Mutating a nanobody against RsfS

The target is the ribosomal silencing factor RsfS from a Planctomycetota bacterium.

Target sequence: MPDETPEPRRLNCSSRQLALYAAARMLDKGGEDVAVLALVPGTRIFDYIVLASGRSERQTTTLAAEVYHFCKRHQIPHRPVEGAQGWRVVDCFDVVVHAFTEEQRAYYDLDHLWSDAETLDLARELPLLPPVDDDEDTAG

Starting nanobody, numbered sequentially along the chain: EVQLVESGGGLVQAGGSLRLFCAASGFTLGNRAVAWLRQAPGKRREWVALIIGEGIAYYADSVKDRFTISRDNAKNTVSLQMNSLKPEDTAIYFCARNSKDIGLLWGQGTQVTVSS

In silico complex, binder last:
Amino acid sequence: MPDETPEPRRLNCSSRQLALYAAARMLDKGGEDVAVLALVPGTRIFDYIVLASGRSERQTTTLAAEVYHFCKRHQIPHRPVEGAQGWRVVDCFDVVVHAFTEEQRAYYDLDHLWSDAETLDLARELPLLPPVDDDEDTAG
Amino acid sequence: EVQLVESGGGLVQAGGSLRLFCAASGFTLGNRAVAWLRQAPGKRREWVALIIGEGIAYYADSVKDRFTISRDNAKNTVSLQMNSLKPEDTAIYFCARNSKDIGLLWGQGTQVTVSS
Repeated sequence: MPDETPEPRRLNCSSRQLALYAAARMLDKGGEDVAVLALVPGTRIFDYIVLASGRSERQTTTLAAEVYHFCKRHQIPHRPVEGAQGWRVVDCFDVVVHAFTEEQRAYYDLDHLWSDAETLDLARELPLLPPVDDDEDTAG
Repeated sequence: EVQLVESGGGLVQAGGSLRLFCAASGFTLGNRAVAWLRQAPGKRREWVALIIGEGIAYYADSVKDRFTISRDNAKNTVSLQMNSLKPEDTAIYFCARNSKDIGLLWGQGTQVTVSS
């Protein structure tokens, strides 16, 4: 009957923190040219877009899976992974994560669509993220 | 010669519908990202809808469930179906694409006016 009693704990993070966690996870899995863009406030379609390149189609799948499993483990709302060969999308509603091969990233060119977005300084912001308890991190 | 041209705007009563079209000439849209934006008098330009790939679409909260973005690659167009229009939807509507090779492309826009 209730498999969720008591109510499962979920990660309490802002959309900005979620975008940064996703970026960190993809960097840890070898993602390249990882960027987080904050869209201008107002009527907007989502708050943050996270972009990363994988060296191969298989790595793009790995990058997206890492973010998907992070969301699932921490009960962050998300949709199933979408996309096409060499391009994967994890839609976390306020944060949308894209992993591409370099060829597909150039083809879709989402980087430049957001010319008025703030690009987050990952070198400054990632070290400030609160640590997240993850059972697989302790397997060392 | 490379350009986007918006069409389909006009005057419509509240509750009505319009379909906007974004036609590319001088280049092929393909499955590249294309956005619709709008700007009302005295307000900032705002994002309305985005289509990526064959049909992955995103919408501003204010238009969700009323507007539908779609693409027709055979006609090299992207369209915006706008239903249940409100006076607040009155604006000039632009389609936009930005790419490293071509730069930022906007059409001249098409006016949508929704009367009460």

However plausible they look, all structures and binding effects here are predictions, not measurements.

1. If Y58T were adopted in the starting nanobody, the first template, would it be worth keeping? Result: No, predicted binding declines. The binder's Tyr58, in CDR2, rests against target Phe46 and Val96. Threonine is probably too short to cover this hydrophobic patch, and the candidate has no reliably modelled placement. Tyr58 stays.

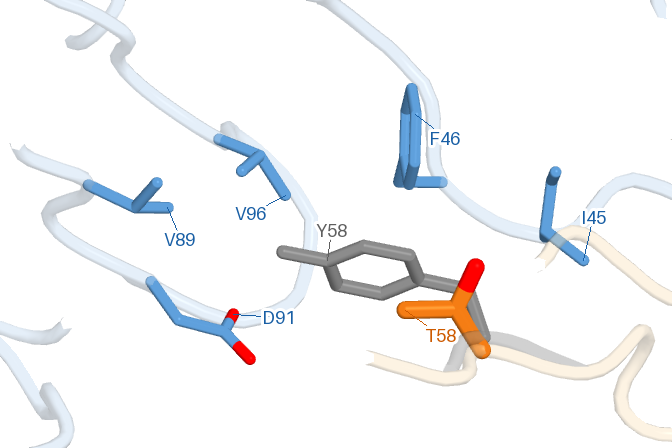
Y58T overlaid on the template's pose near target Ile45, Phe46 and Val96, with the old side chain gray, the new one orange and target residues blue. Throughout, dashed lines are the polar contacts of just the one model drawn; only those that persist from model to model count as bonds in the text.

2. What is the predicted binding consequence of Y58M? Result: Decline. Methionine is longer and hydrophobic, yet its position against target Phe46 and Val96 is uncertain too. A flexible chain may be a poor substitute for a flat ring. The template is unchanged.

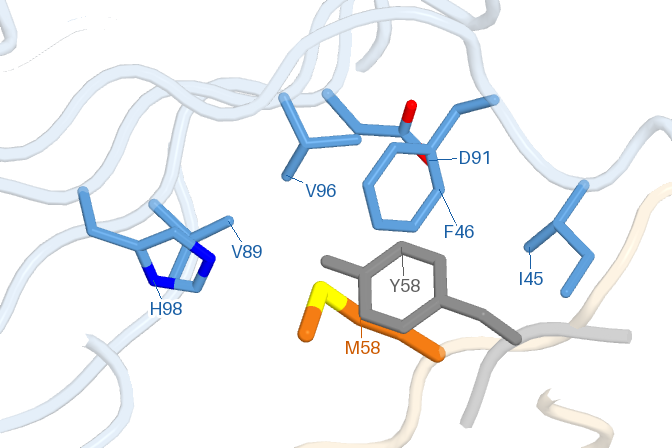
Y58M with target Phe46, Val96 and His98.

3. Is N31D predicted to raise, lower or preserve binding? Result: It raises it. In CDR1, the binder's Asn31 hydrogen-bonds through its backbone to target Tyr107. Aspartate keeps that bond, lies against Tyr107 and adds hydrogen bonds to Tyr107 and Tyr108. A carboxylate is a good acceptor for tyrosine hydroxyls, which likely explains the gain. This candidate becomes the template.

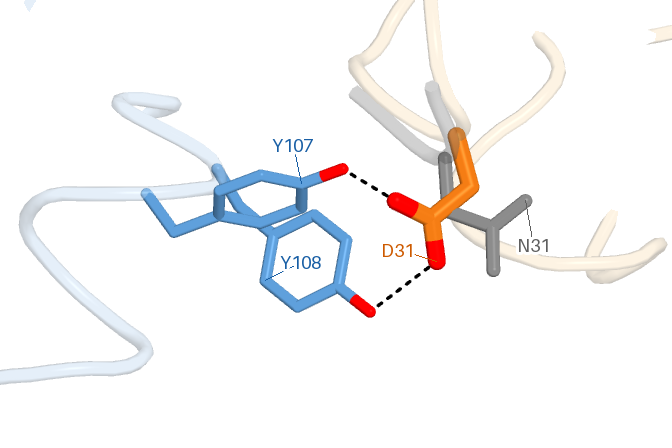
N31D with target Tyr107 and Tyr108.

4. Would D31P be worth keeping? Result: No, modelled binding falls sharply. Proline has no side-chain acceptor for target Tyr107 and Tyr108, lacks a backbone NH and constrains the loop. Any of these could explain why no dependable binding arrangement emerges. The binder keeps Asp31.

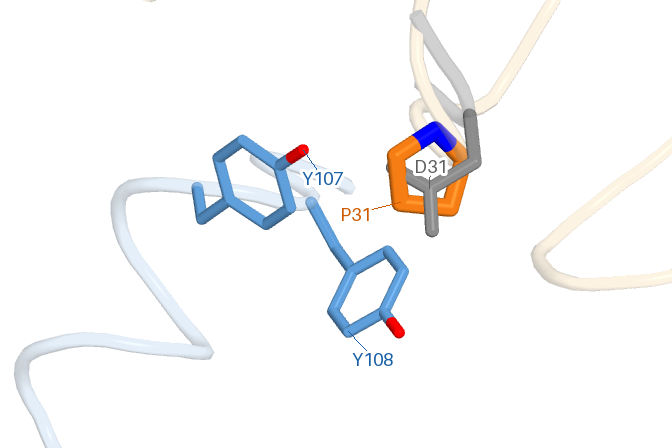
D31P with target Tyr107 and Tyr108.

5. What verdict describes the predicted binding effect of R32L? Result: Negligible. Leucine leans on target Tyr107 as the binder's Arg32 does, suggesting that this CDR1 contact needs no positive charge. A new backbone hydrogen bond from binder Lys100 to target Asp109 brings no clear net benefit. The template keeps Arg32.

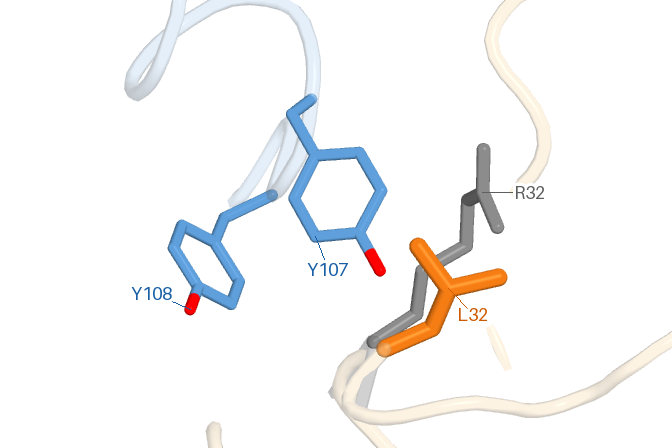
R32L with target Tyr107 and Tyr108.

6. Does I52L raise, lower or preserve computed binding? Result: It lowers it greatly. The binder's Ile52, in CDR2, nestles among target Trp87, Tyr108 and Leu110. Leucine is the same size but branches farther from the backbone, and the candidate cannot be placed with confidence. This site seems to select for shape as well as hydrophobicity, and Ile52 remains.

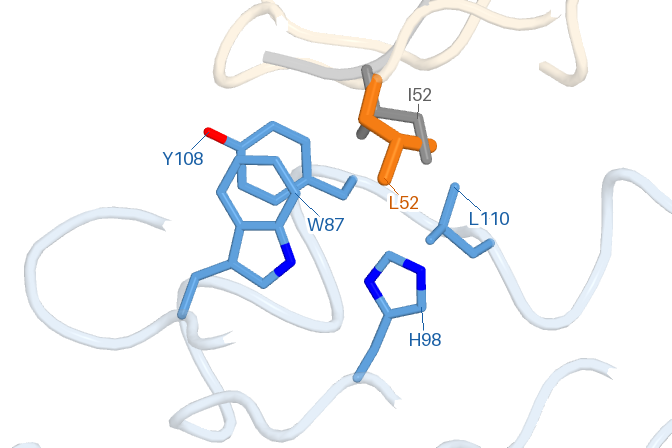
I52L overlaid on the template's pose, with target Trp87, Tyr108 and Leu110.

7. If D31S, Y58D and L104D were adopted together, would they help? Result: No, predicted binding drops steeply, leaving no trustworthy model of the complex. Serine removes the carboxylate facing target Tyr107 and Tyr108. Aspartates replace the ring beside target Phe46 and Val96 and the CDR3 leucine that grazes target Leu113, bringing charge to nonpolar surfaces. Each could hurt, but their shares cannot be separated. None is kept.

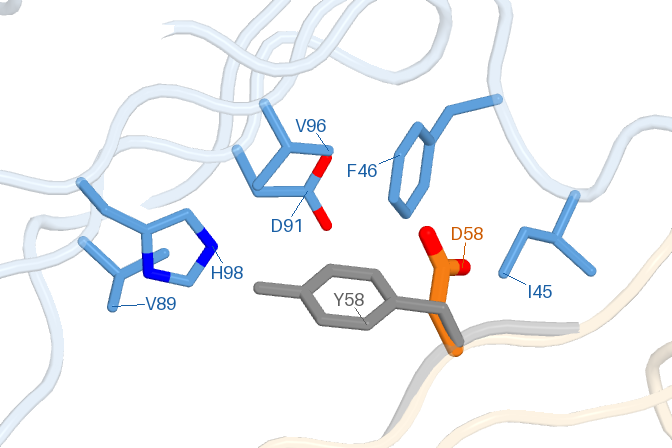
Y58D overlaid on the template's pose, with target Phe46, Asp91 and Val96.

8. Briefly, what is the expected binding consequence of A33I? Result: Steep decline. The binder's Ala33, in CDR1, only brushes target Leu110 and Leu113. Isoleucine suits such neighbors chemically, but the candidate's fit becomes uncertain, perhaps because there is too little room. Ala33 is retained.

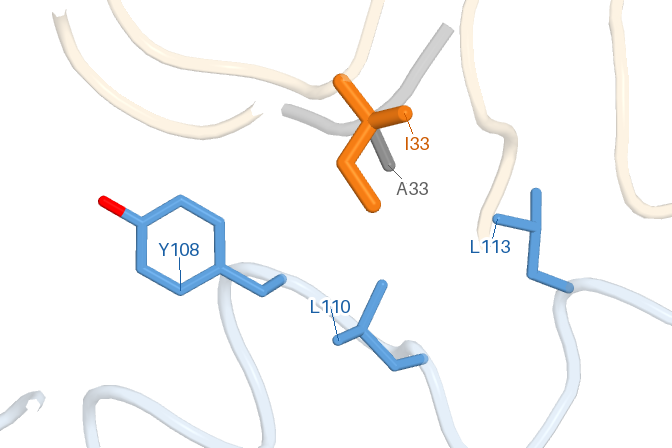
A33I with target Tyr108, Leu110 and Leu113.

9. Do I52L and I56L together raise, lower or preserve predicted binding? Result: They lower it substantially. Both binder isoleucines contact target Trp87, and Ile52 also meets Tyr108 and Leu110. The double mutant finds no convincing placement. Since I52L alone does similar damage, this says little about leucine at 56. The template stands.

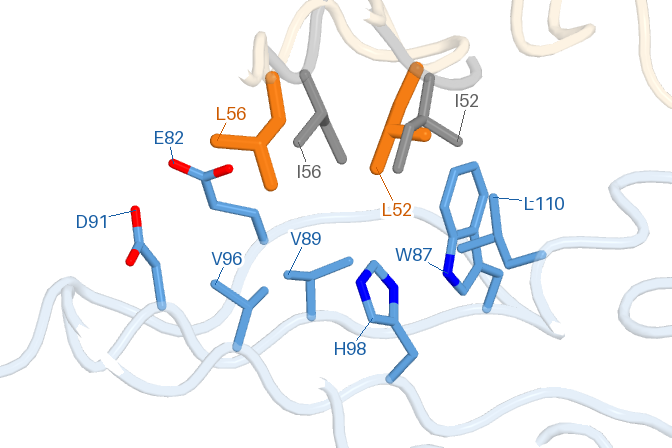
I52L and I56L with target Glu82, Trp87 and Leu110.

10. Would N98T be worth adopting? Result: Yes, modelled binding improves. The binder's Asn98, in CDR3, hydrogen-bonds to the side chain and backbone of target Asp109 and touches His112 and Leu113. Threonine gives up the bond to the backbone, keeps the other contacts and also sits snugly against Asp109. Its hydroxyl and methyl appear to suit this partly polar, partly hydrophobic spot. The template now carries Thr98.

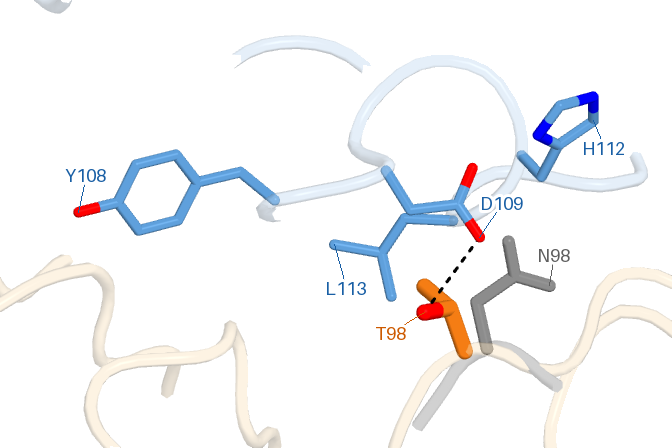
N98T with target Asp109, His112 and Leu113.

11. In a word or two, what is the computed binding effect of R32Y? Result: Large decline. The binder's Arg32 lies along target Tyr107, but with tyrosine there the complex is no longer modelled reliably. Since leucine is tolerated, a broad, rigid ring is a likelier problem than the lost charge. Arg32 stays.

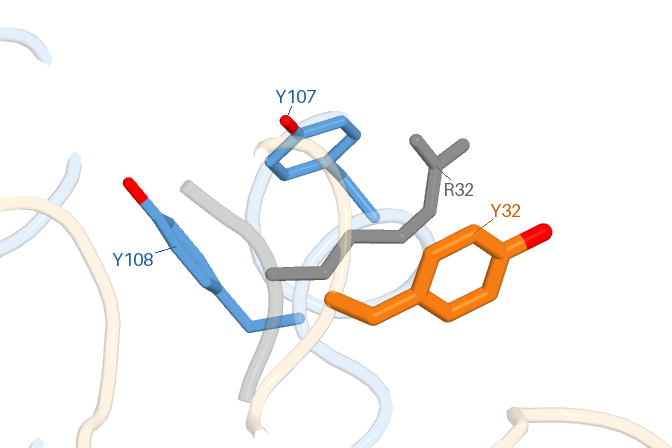
R32Y overlaid on the template's pose, with target Tyr107 and Tyr108.

12. Is L104W expected to raise, lower or preserve binding? Result: It lowers it. The binder's Leu104 now rests on target Leu113, as does its replacement. Framework Trp47 gains a contact with target Ile45, but binder Thr98 loses its hydrogen bond to target Asp109. The larger ring may shift the fit at that bond's expense. The template keeps Leu104.

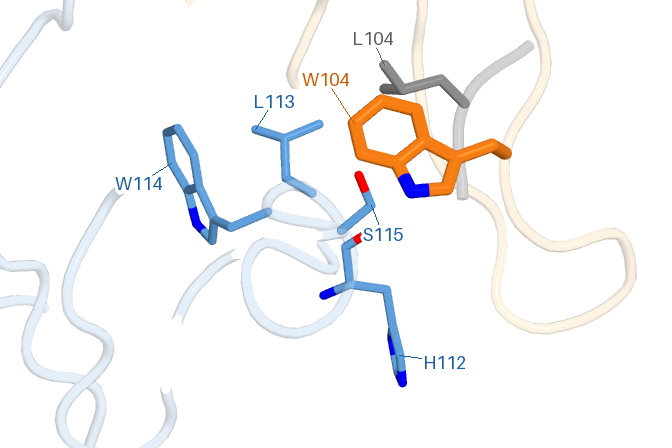
L104W with target His112, Leu113 and Trp114.

13. If Y58R were adopted, would it be worth keeping? Result: No, predicted binding weakens. The binder's Tyr58 here covers target Ile45, Phe46 and Val96. Arginine keeps Ile45 and Phe46 and forms salt bridges with target Glu82 and Asp91, while binder Arg32 gains a hydrogen bond to the backbone of target Tyr107. However, Arg58 loses Val96 and approaches the like-charged target Arg79. The new bonds apparently cannot offset that repulsion and the missing ring, so Tyr58 remains.

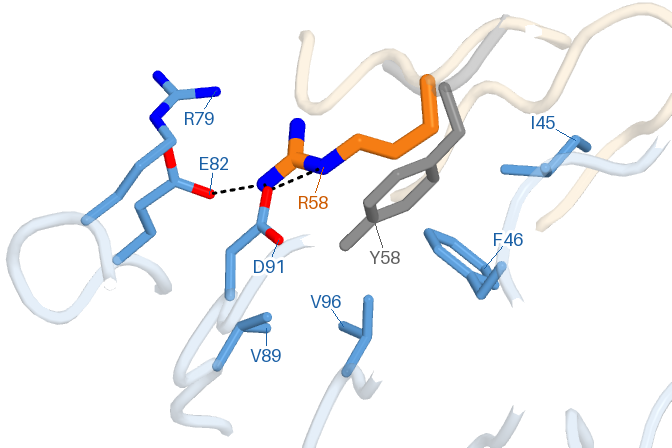
Y58R with target Phe46, Arg79, Glu82, Asp91 and Val96.

14. What is the predicted binding consequence of Y59F with S99D? Result: Improvement. In CDR2, the binder's Tyr59 skims target Ile45, and phenylalanine skims both Arg44 and Ile45. Position 99, in CDR3, has no lasting target contact as serine or aspartate. These contacts do not explain the gain, and neither mutation can be credited alone. Both enter the template.

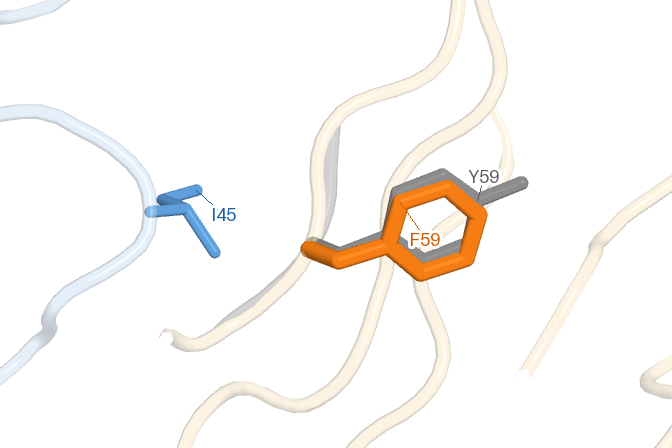
Y59F with target Ile45.

15. Does Y58L raise, lower or preserve modelled binding? Result: It lowers it markedly. Leucine replaces the binder's ring against target Phe46 and Val96, and the candidate's placement becomes doubtful. As with methionine, hydrophobicity alone seems insufficient without tyrosine's flat face or hydroxyl. The template is unchanged.

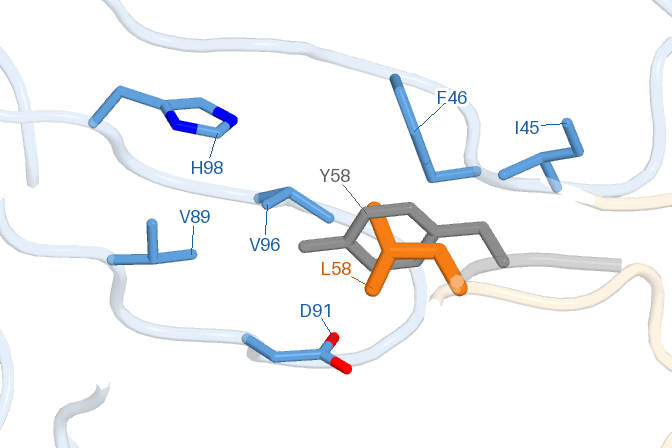
Y58L with target Ile45, Phe46 and Val96.

16. Would D31N, T98N and K100P be worth adopting as a set? Result: No, predicted binding is far weaker, with no dependable arrangement on the target. The first two undo earlier gains at target Tyr107 and Tyr108 and around Asp109. The binder's Lys100 has no persistent target contact, though proline could distort CDR3. The loss cannot be pinned on one mutation, and all are dropped.

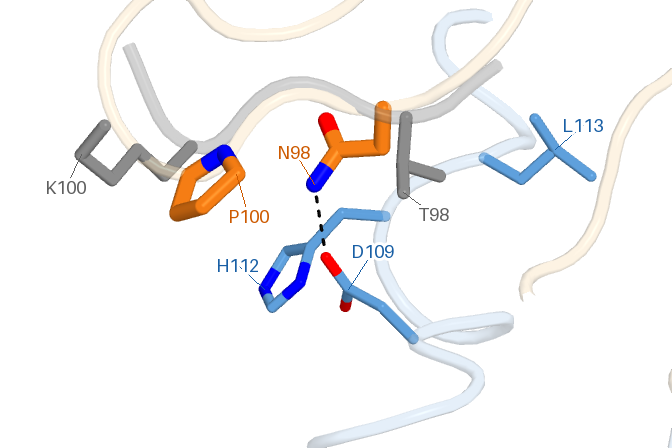
T98N and K100P with target Asp109, His112 and Leu113.

17. What verdict describes the computed binding effect of L29N, I56V and A57T together? Result: Improvement. In CDR1, asparagine gives up the light touch of binder Leu29 on target Tyr107. In CDR2, the smaller Val56 still meets target Trp87, and position 57 has no stable target contact before or after. Binder Tyr58 gains a hydrogen bond to target His98, possibly through a small loop adjustment, though no single mutation can be credited. All three are carried forward.

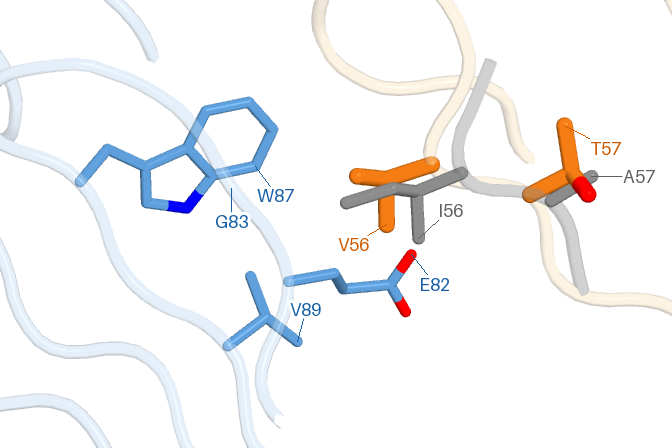
I56V and A57T with target Glu82, Trp87 and Val89.

The best design is this last template, carrying L29N, N31D, I56V, A57T, Y59F, N98T and S99D. It is predicted to bind far better than the starting nanobody, with moderate confidence in the modelled interface.

Final sequence: EVQLVESGGGLVQAGGSLRLFCAASGFTNGDRAVAWLRQAPGKRREWVALIIGEGVTYFADSVKDRFTISRDNAKNTVSLQMNSLKPEDTAIYFCARTDKDIGLLWGQGTQVTVSS

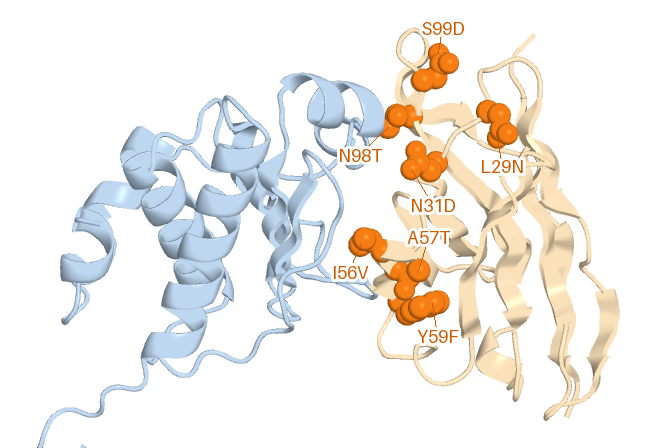
The final complex, with the target pale blue, the binder pale orange and side chains that differ from the start as orange spheres.

What does RsfS want from a binder? The predictions favor a closely fitted hydrophobic center. Binder Tyr58 covers target Ile45, Phe46 and Val96 and hydrogen-bonds to His98, and every replacement tried fares worse. Binder Ile52 fits among target Trp87, Tyr108 and Leu110, while valine or isoleucine at 56 meets Trp87. Binder Trp47 and Leu50 rest on target Leu113 and Trp114, and framework Glu46 on target Thr43, though these positions are untested.

Beside that center, the predictions favor short polar side chains: aspartate at binder position 31 for target Tyr107 and Tyr108, and threonine at 98 for target Asp109, His112 and Leu113. Position 32 accepts arginine or leucine against target Tyr107.

They disfavor proline at binder position 31, tyrosine at 32, leucine at 52, extra bulk at 33 or 104, and giving up the ring at 58, even in exchange for salt bridges.